# Shaping a minibinder against a DUF2255 family protein

The starting design is a helical minibinder of 73 residues, and the predictions give it no settled place on its target, a DUF2255 family protein from Streptomycetaceae. Every structure and every effect on binding described here is a computational judgment from a structure prediction model, with nothing measured.

Target sequence: MTTPIGPVVLFDDDYHMYVLPDRASAEAWWEMPDDYALGFDALARPLRMTGEPHQVTLELSGDQSAEADLRRLVADHYQRFLPGQAPPRGSDLSEFVAGLPVEGE

Starting design: LRRRAEAMLADIEALGLEGDNAAVAAMRQLRKVIKGEDSPRTSRERFSIAIEKLARVFPDHEEMMAVVRRYSQ

Co-folded model of the target and the binder:
Amino acid sequence: MTTPIGPVVLFDDDYHMYVLPDRASAEAWWEMPDDYALGFDALARPLRMTGEPHQVTLELSGDQSAEADLRRLVADHYQRFLPGQAPPRGSDLSEFVAGLPVEGE
Amino acid sequence: LRRRAEAMLADIEALGLEGDNAAVAAMRQLRKVIKGEDSPRTSRERFSIAIEKLARVFPDHEEMMAVVRRYSQ
Repeated sequence: MTTPIGPVVLFDDDYHMYVLPDRASAEAWWEMPDDYALGFDALARPLRMTGEPHQVTLELSGDQSAEADLRRLVADHYQRFLPGQAPPRGSDLSEFVAGLPVEGE
Repeated sequence: LRRRAEAMLADIEALGLEGDNAAVAAMRQLRKVIKGEDSPRTSRERFSIAIEKLARVFPDHEEMMAVVRRYSQ
């Protein structure tokens, strides 16, 4: 376990989804670590967030894929916050993650 | 600070940017200030973060920058 693989998929404590192209972009984007609920890398491996406001660090918290959890949380996000849109289809995890809407910073 | 966060939140909501993730994130910070469950220091930090994010993301959005200026005092 070395480094999270982009894109990364992060959820705040209201379970709003933010998709960033890589770990460094996500660390620059996220501001309050206390607002973090959970997140995943491109292989659906869970991420933990540590650090201080404006200086957060994302690290792998496990090496096993949590694909079912990721897919469930993504689907919930679309249903709640993106009515009229559907999450990416397909059984291949890499295609699923690649289809998510990356933040355009 | 709570009343300022309520006013700022209302001004942002009036702009109709609910589909923009940066606006959503800033409004979320303001809602946490309004909820009042954090220390005064944390609440001030959240308010500052909301202002800074909006100024950084929407520098060319005239109506949003008017909101930012109004609440940067």

Each mutant is built on the best design so far, called the baseline, and compared with it. Mutations are always in the binder, and residues of the target are labelled as such.

## The near end of helix 2

The first mutant has valine in place of Ala23, in helix 2, and it is expected to be a stronger binder. The design now takes up a definite position on the target, although Val23 itself makes no lasting contact there. The larger, branched side chain may influence how the binder's own helices fit together, but the contacts do not explain the gain. Val23 becomes part of the baseline.

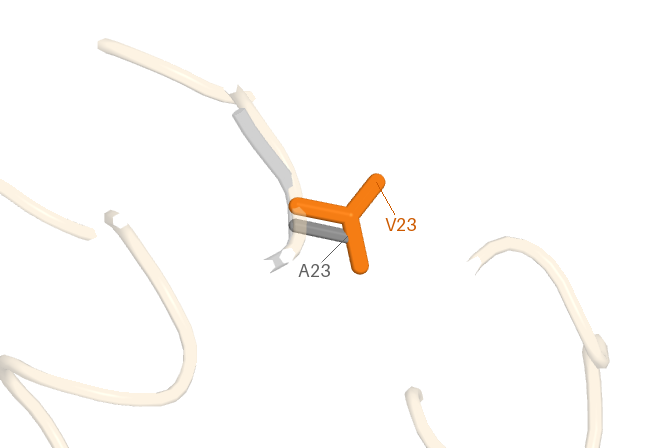
Valine in place of Ala23, with the old side chain in gray and the new one in orange; target residues, blue in these close-ups, are too distant to appear here. Only one of the repeated predictions is pictured each time, with dashes for its possible hydrogen bonds; the discussion ignores those that don't recur across predictions.

With phenylalanine in place of Asn21, also in helix 2, predicted binding is sharply reduced. Asn21 hydrogen-bonds to the target's His16 and Glu103 and rests against its Tyr18, whereas the mutant cannot be placed reliably. An asparagine amide can both donate and accept hydrogen bonds. A phenyl ring offers no equivalent and needs more room, which probably makes it a poor match for this polar spot. Asn21 stays.

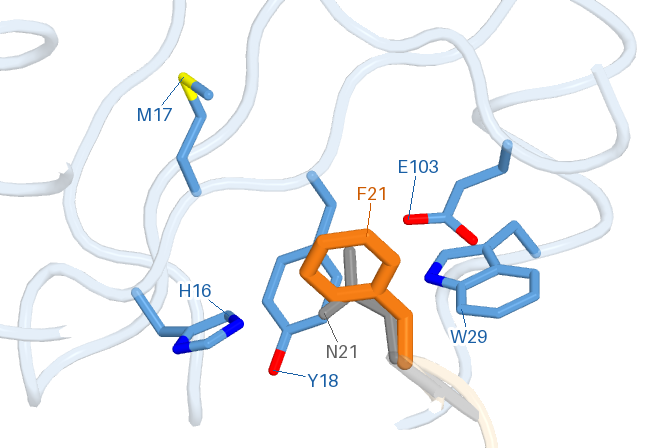
Phenylalanine in place of Asn21, laid onto the earlier design's pose, with target residues His16, Met17, Tyr18, Trp29 and Glu103.

## Helix 3 and the loops

Leucine in place of Glu45, in helix 3, outperforms the baseline in silico. The glutamate lies against the target's Pro53, while the leucine touches both that proline and the target's Met32. Both partners are nonpolar, so a hydrocarbon side chain plausibly suits them better than a carboxylate, which prefers to stay in water. Leu45 is carried forward.

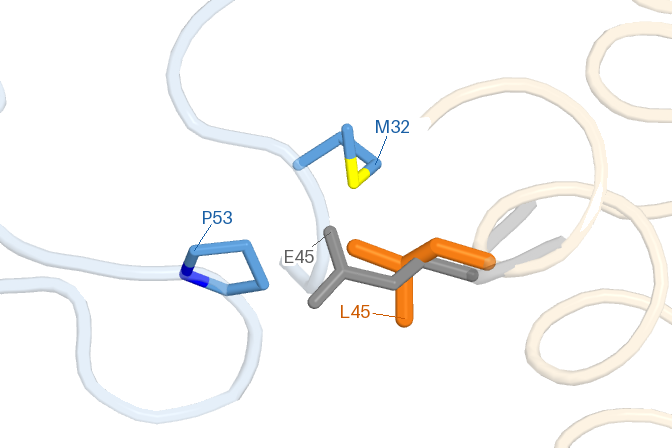
Leucine in place of Glu45, beside the target's Met32 and Pro53.

The next mutant combines proline in place of Glu18, glutamate in place of Leu45 and asparagine in place of Phe58. It is expected to be a much weaker binder. Leu45's contacts with the target's Met32 and Pro53 disappear along with any dependable docking, while the loop residues Glu18 and Phe58 have no regular target partners to lose. An earlier baseline docks with Glu45, so the loop mutations probably contribute, perhaps by disturbing the binder's shape. None of these changes is kept.

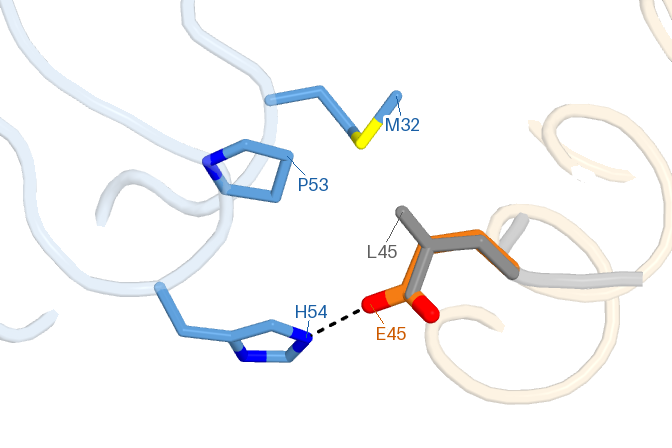
Glutamate in place of Leu45, with the target's Met32, Pro53 and His54.

Asparagine in place of Asp20, in the loop before helix 2, leaves predicted binding essentially unchanged. Neither side chain engages the target consistently, which fits with the loss of this negative charge mattering little. The baseline retains Asp20.

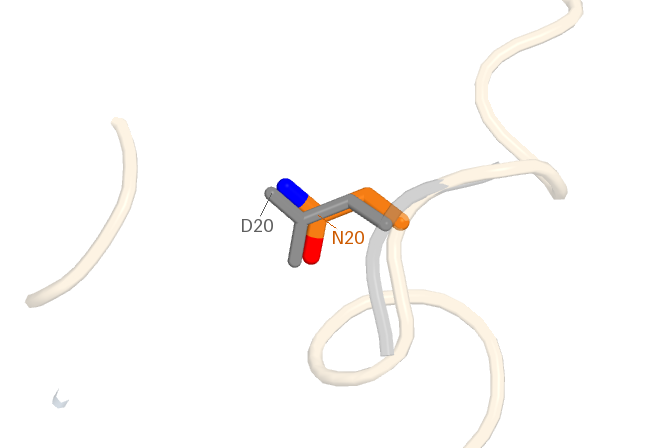
Asparagine in place of Asp20, with no target residue near enough to draw.

## Across helices 2 and 3

Phenylalanine in place of Asn21 returns, now with leucine in place of Arg46 and aspartate in place of Arg56, both in helix 3. This mutant underperforms badly in silico. In the baseline, Arg46 forms a salt bridge with the target's Asp35, and Arg56 forms one with its Glu31. The mutant gives up those positive charges as well as Asn21's hydrogen bonds, and has no clear binding position. The phenylalanine is damaging alone in an earlier baseline, so the cost of replacing the arginines cannot be read from this result. The set is dropped.

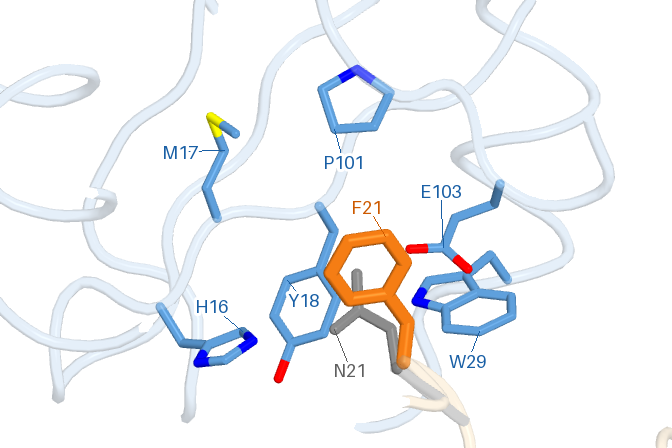
Phenylalanine in place of Asn21, overlaid on the earlier design's pose, among target residues His16, Met17, Tyr18, Trp29, Pro101 and Glu103.

Isoleucine in place of Leu45 performs about level with the baseline in silico. Isoleucine, which branches closer to the backbone, still meets the target's Pro53 but no longer reaches its Met32. This suggests that leucine's advantage over glutamate owes more to being nonpolar than to that particular methionine contact. Leu45 remains.

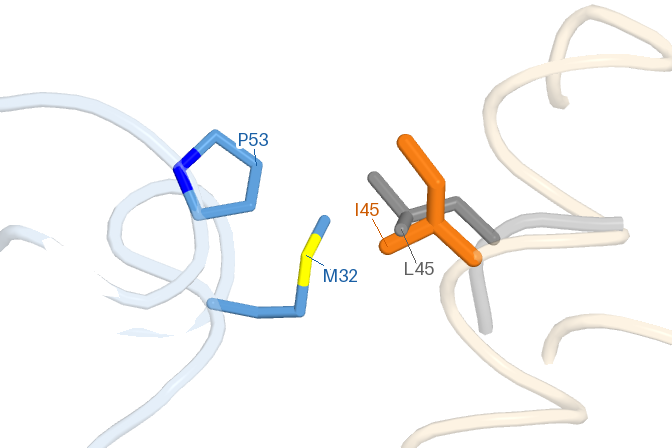
Isoleucine in place of Leu45, next to the target's Met32 and Pro53.

Predicted binding is greatly reduced by aspartate in place of Arg28, in helix 2. The arginine forms salt bridges with an acidic run on the target, Asp12, Asp13 and Asp14, where its long reach and spread-out positive charge are well suited. Aspartate would bring another negative charge to that cluster, and repulsion is a likely reason the mutant finds no stable placement. Arg28 is retained.

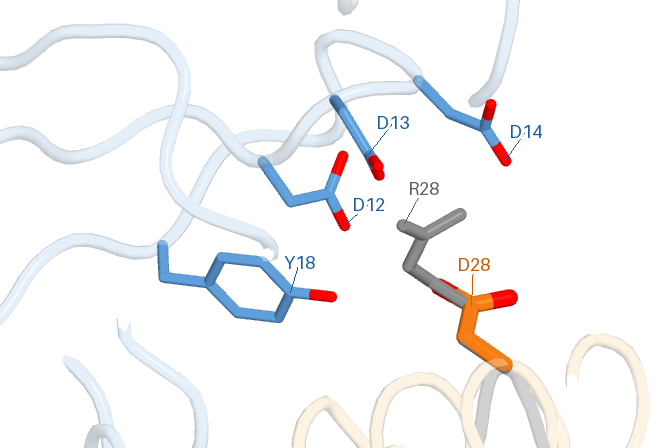
Aspartate in place of Arg28, laid onto the earlier design's pose, with the target's Asp12, Asp13, Asp14 and Tyr18.

Another mutant spans the helices, with leucine in place of Ile12, serine in place of Asn21 and alanine in place of Glu52. It is expected to be a far weaker binder, and its position on the target becomes uncertain. In the baseline, Ile12 in helix 1 has no persistent target contact, and Glu52 in helix 3 only grazes the target's His54. Suspicion therefore falls on Ser21, which is polar but may be too short to link the target's His16 and Glu103. The mutations are not tested separately, and none is adopted.

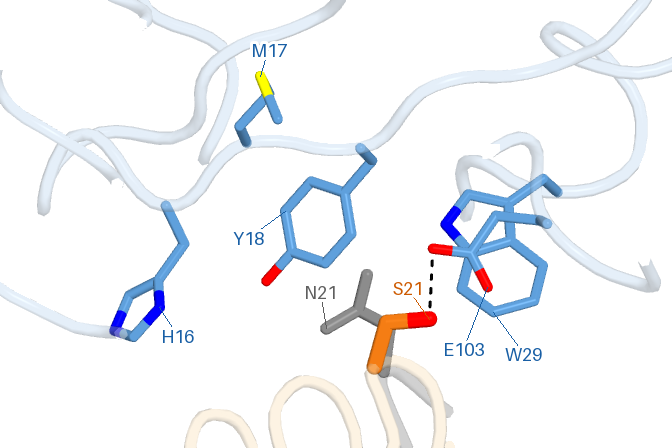
Serine in place of Asn21, with target residues His16, Met17, Tyr18, Trp29 and Glu103.

Tyrosine in place of Arg46 underperforms by a wide margin in silico. Arg46 leans on the target's Met32 while pairing its charge with the target's Asp35, and with tyrosine the binder loses its defined seat. An aromatic ring could in principle lie against methionine, but it cannot supply a salt bridge, so the charge or flexibility of arginine seems to matter. The baseline keeps Arg46.

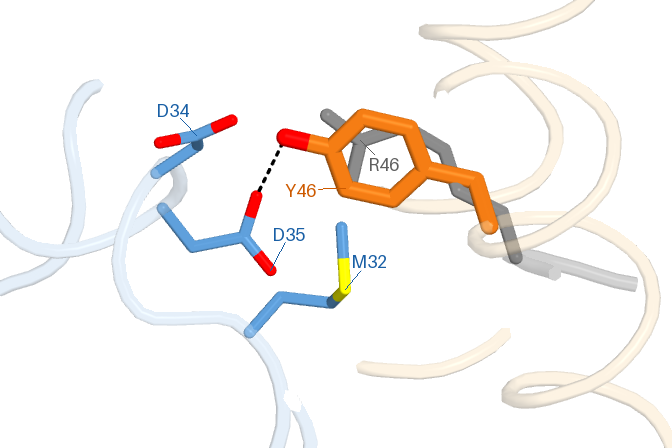
Tyrosine in place of Arg46, near the target's Met32, Asp34 and Asp35.

With arginine in place of Asn21, asparagine in place of Arg46 and histidine in place of Ile49, predicted binding is again strongly reduced. All are interface positions: besides the contacts of Asn21 and Arg46, the baseline has Ile49 in helix 3 nestled against the target's Glu31, Met32 and His54. No trustworthy arrangement emerges for the mutant. Crowding at 21, lost charge at 46 and added polarity at 49 could each contribute, and the combination is set aside.

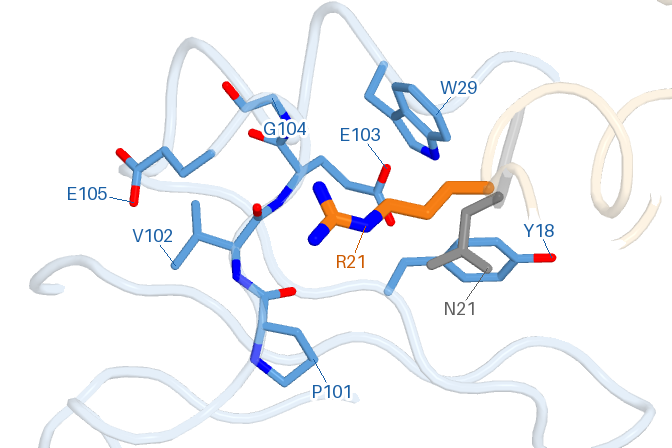
Arginine in place of Asn21, overlaid on the earlier design's pose, with target residues including Tyr18, Trp29, Glu103 and Glu105.

## Around the target's Trp29 and Met32

Phenylalanine in place of Ala22, in helix 2, is expected to give a much weaker binder. The alanine's methyl group sits directly against the target's Trp29, and the mutant has no reliable docked position. Aromatic rings can stack favorably, but only if there is room, and the likeliest reading is that this gap is too tight. Ala22 stays.

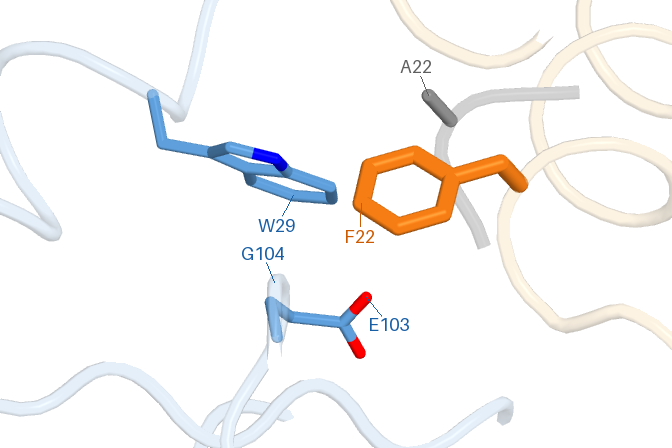
Phenylalanine in place of Ala22, with the target's Trp29, Glu103 and Gly104.

Tyrosine in place of Ile49 improves predicted binding. The ring preserves isoleucine's contacts with the target's Glu31, Met32 and His54 and extends to its Pro53. Other contacts shift too: the binder's Gln29 moves its hydrogen bond from target Asp35 to target Glu31, Leu45 parts from target Met32, and Arg56 loses its salt bridge to target Glu31. Broader coverage of this patch by a flat ring may outweigh those losses. Tyr49 joins the baseline.

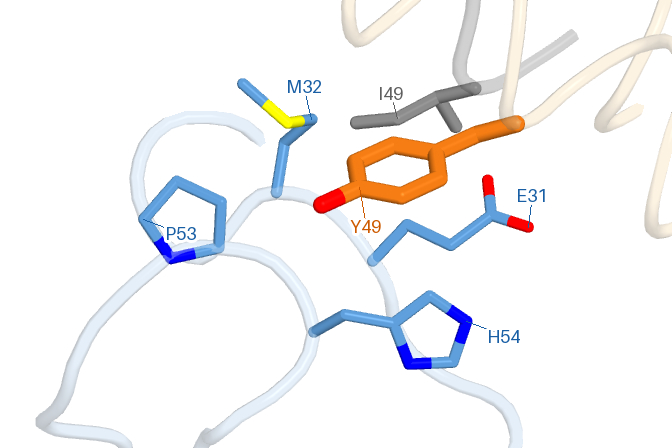
Tyrosine in place of Ile49, with the target's Glu31, Met32, Pro53 and His54.

A mutant carrying serine in place of Glu18, histidine in place of Val57 and leucine in place of Phe58 outperforms the baseline in silico. Loop positions 18 and 58 have no sustained contact with the target before or after. At the end of helix 3, however, His57 reaches the target's Trp29, which valine does not, and Asn21 picks up a contact with that tryptophan also seen in earlier baselines. The histidine ring is an appealing explanation, though its effect is not isolated. All three mutations are carried forward.

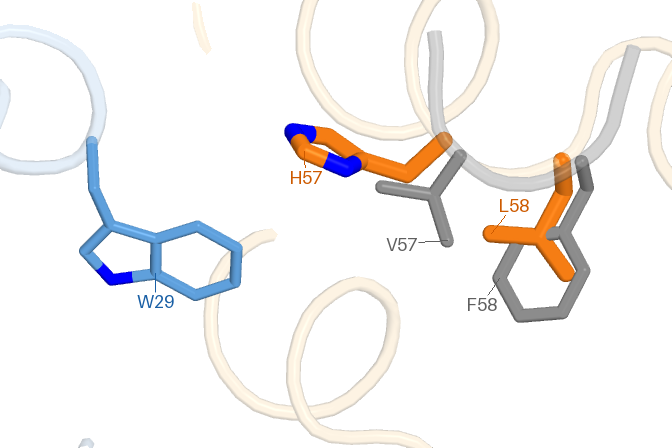
Histidine in place of Val57 and leucine in place of Phe58, with the target's Trp29.

Next come serine in place of Met27 in helix 2, and aspartate in place of Ser43 and phenylalanine in place of Tyr49 in helix 3. The result is expected to be a stronger binder. Phe49 meets the same target residues as tyrosine, namely Glu31, Met32, Pro53 and His54, so the hydroxyl appears dispensable. Positions 27 and 43 lack regular target partners in either design. The contacts leave the improvement unexplained, and the mutations enter the baseline together.

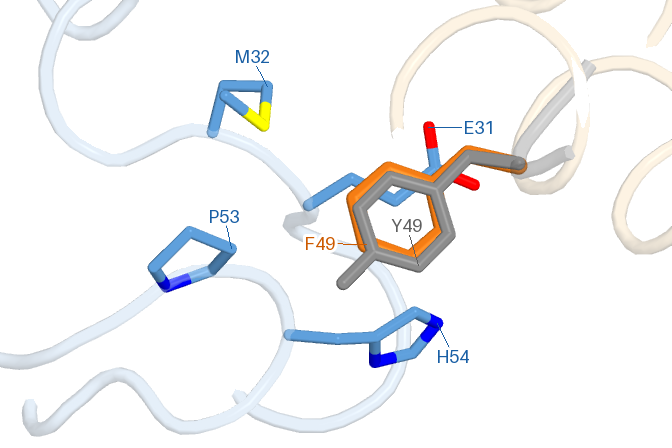
Phenylalanine in place of Tyr49, with the target's Glu31, Met32, Pro53 and His54.

With tyrosine in place of Ala25, in helix 2, predicted binding is heavily reduced. Alanine only brushes the target's Tyr18 and Trp29. Tyrosine presses against both, adds the target's Trp30 and Glu31, and hydrogen-bonds to the backbone of that glutamate. These added contacts do not account for the decline, although a bulky ring here might wedge the surrounding interface out of its preferred fit. Ala25 is kept.

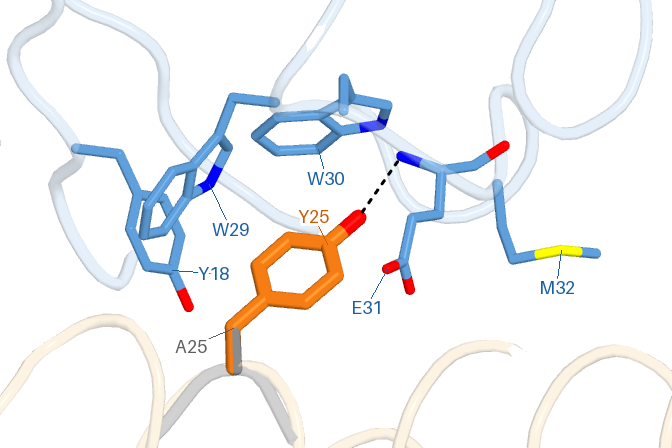
Tyrosine in place of Ala25, among the target's Tyr18, Trp29, Trp30, Glu31 and Met32.

## The whole interface

The best design overall carries Ser18, Val23, Ser27, Asp43, Leu45, Phe49, His57 and Leu58. It is expected to be a far stronger binder than the starting design, and its interface is predicted with confidence.

Final design: LRRRAEAMLADIEALGLSGDNAVVAASRQLRKVIKGEDSPRTDRLRFSFAIEKLARHLPDHEEMMAVVRRYSQ

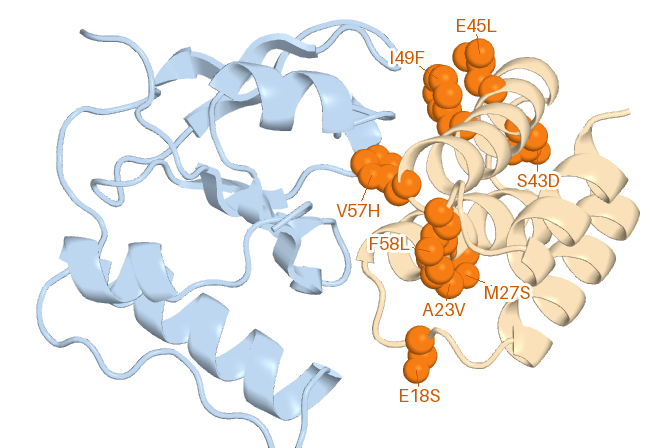
The final complex, with the target in pale blue, the binder in pale orange and the side chains that differ from the start as orange spheres.

The predictions favor positive charge facing this target's acidic surface. From helix 2, Arg28 pairs with the target's Asp12, Asp13 and Asp14, and Lys32 with its Asp13 and Asp35. From helix 3, Arg46 pairs with target Asp35, while Lys53 pairs with target Glu31 and hydrogen-bonds to the backbone of target Trp29. Neutral amides add further hydrogen bonds: Asn21 to the target's His16 and Glu103, and Gln29 to its Glu31.

Alongside these polar links, the predictions favor a nonpolar side chain, leucine or isoleucine, at binder position 45 against target Pro53, and an aromatic ring at 49 over the target's Glu31, Met32, Pro53 and His54. Val24 against target His16 and His57 against target Trp29 round out the modelled interface.

The changes to avoid, on these predictions, are an acid at binder position 28, replacement of Asn21 or Arg46, and large rings at 22 or 25. Aromatic bulk is favored at position 49, but where helix 2 passes the target's Trp29, positions 22 and 25 fare better as alanine.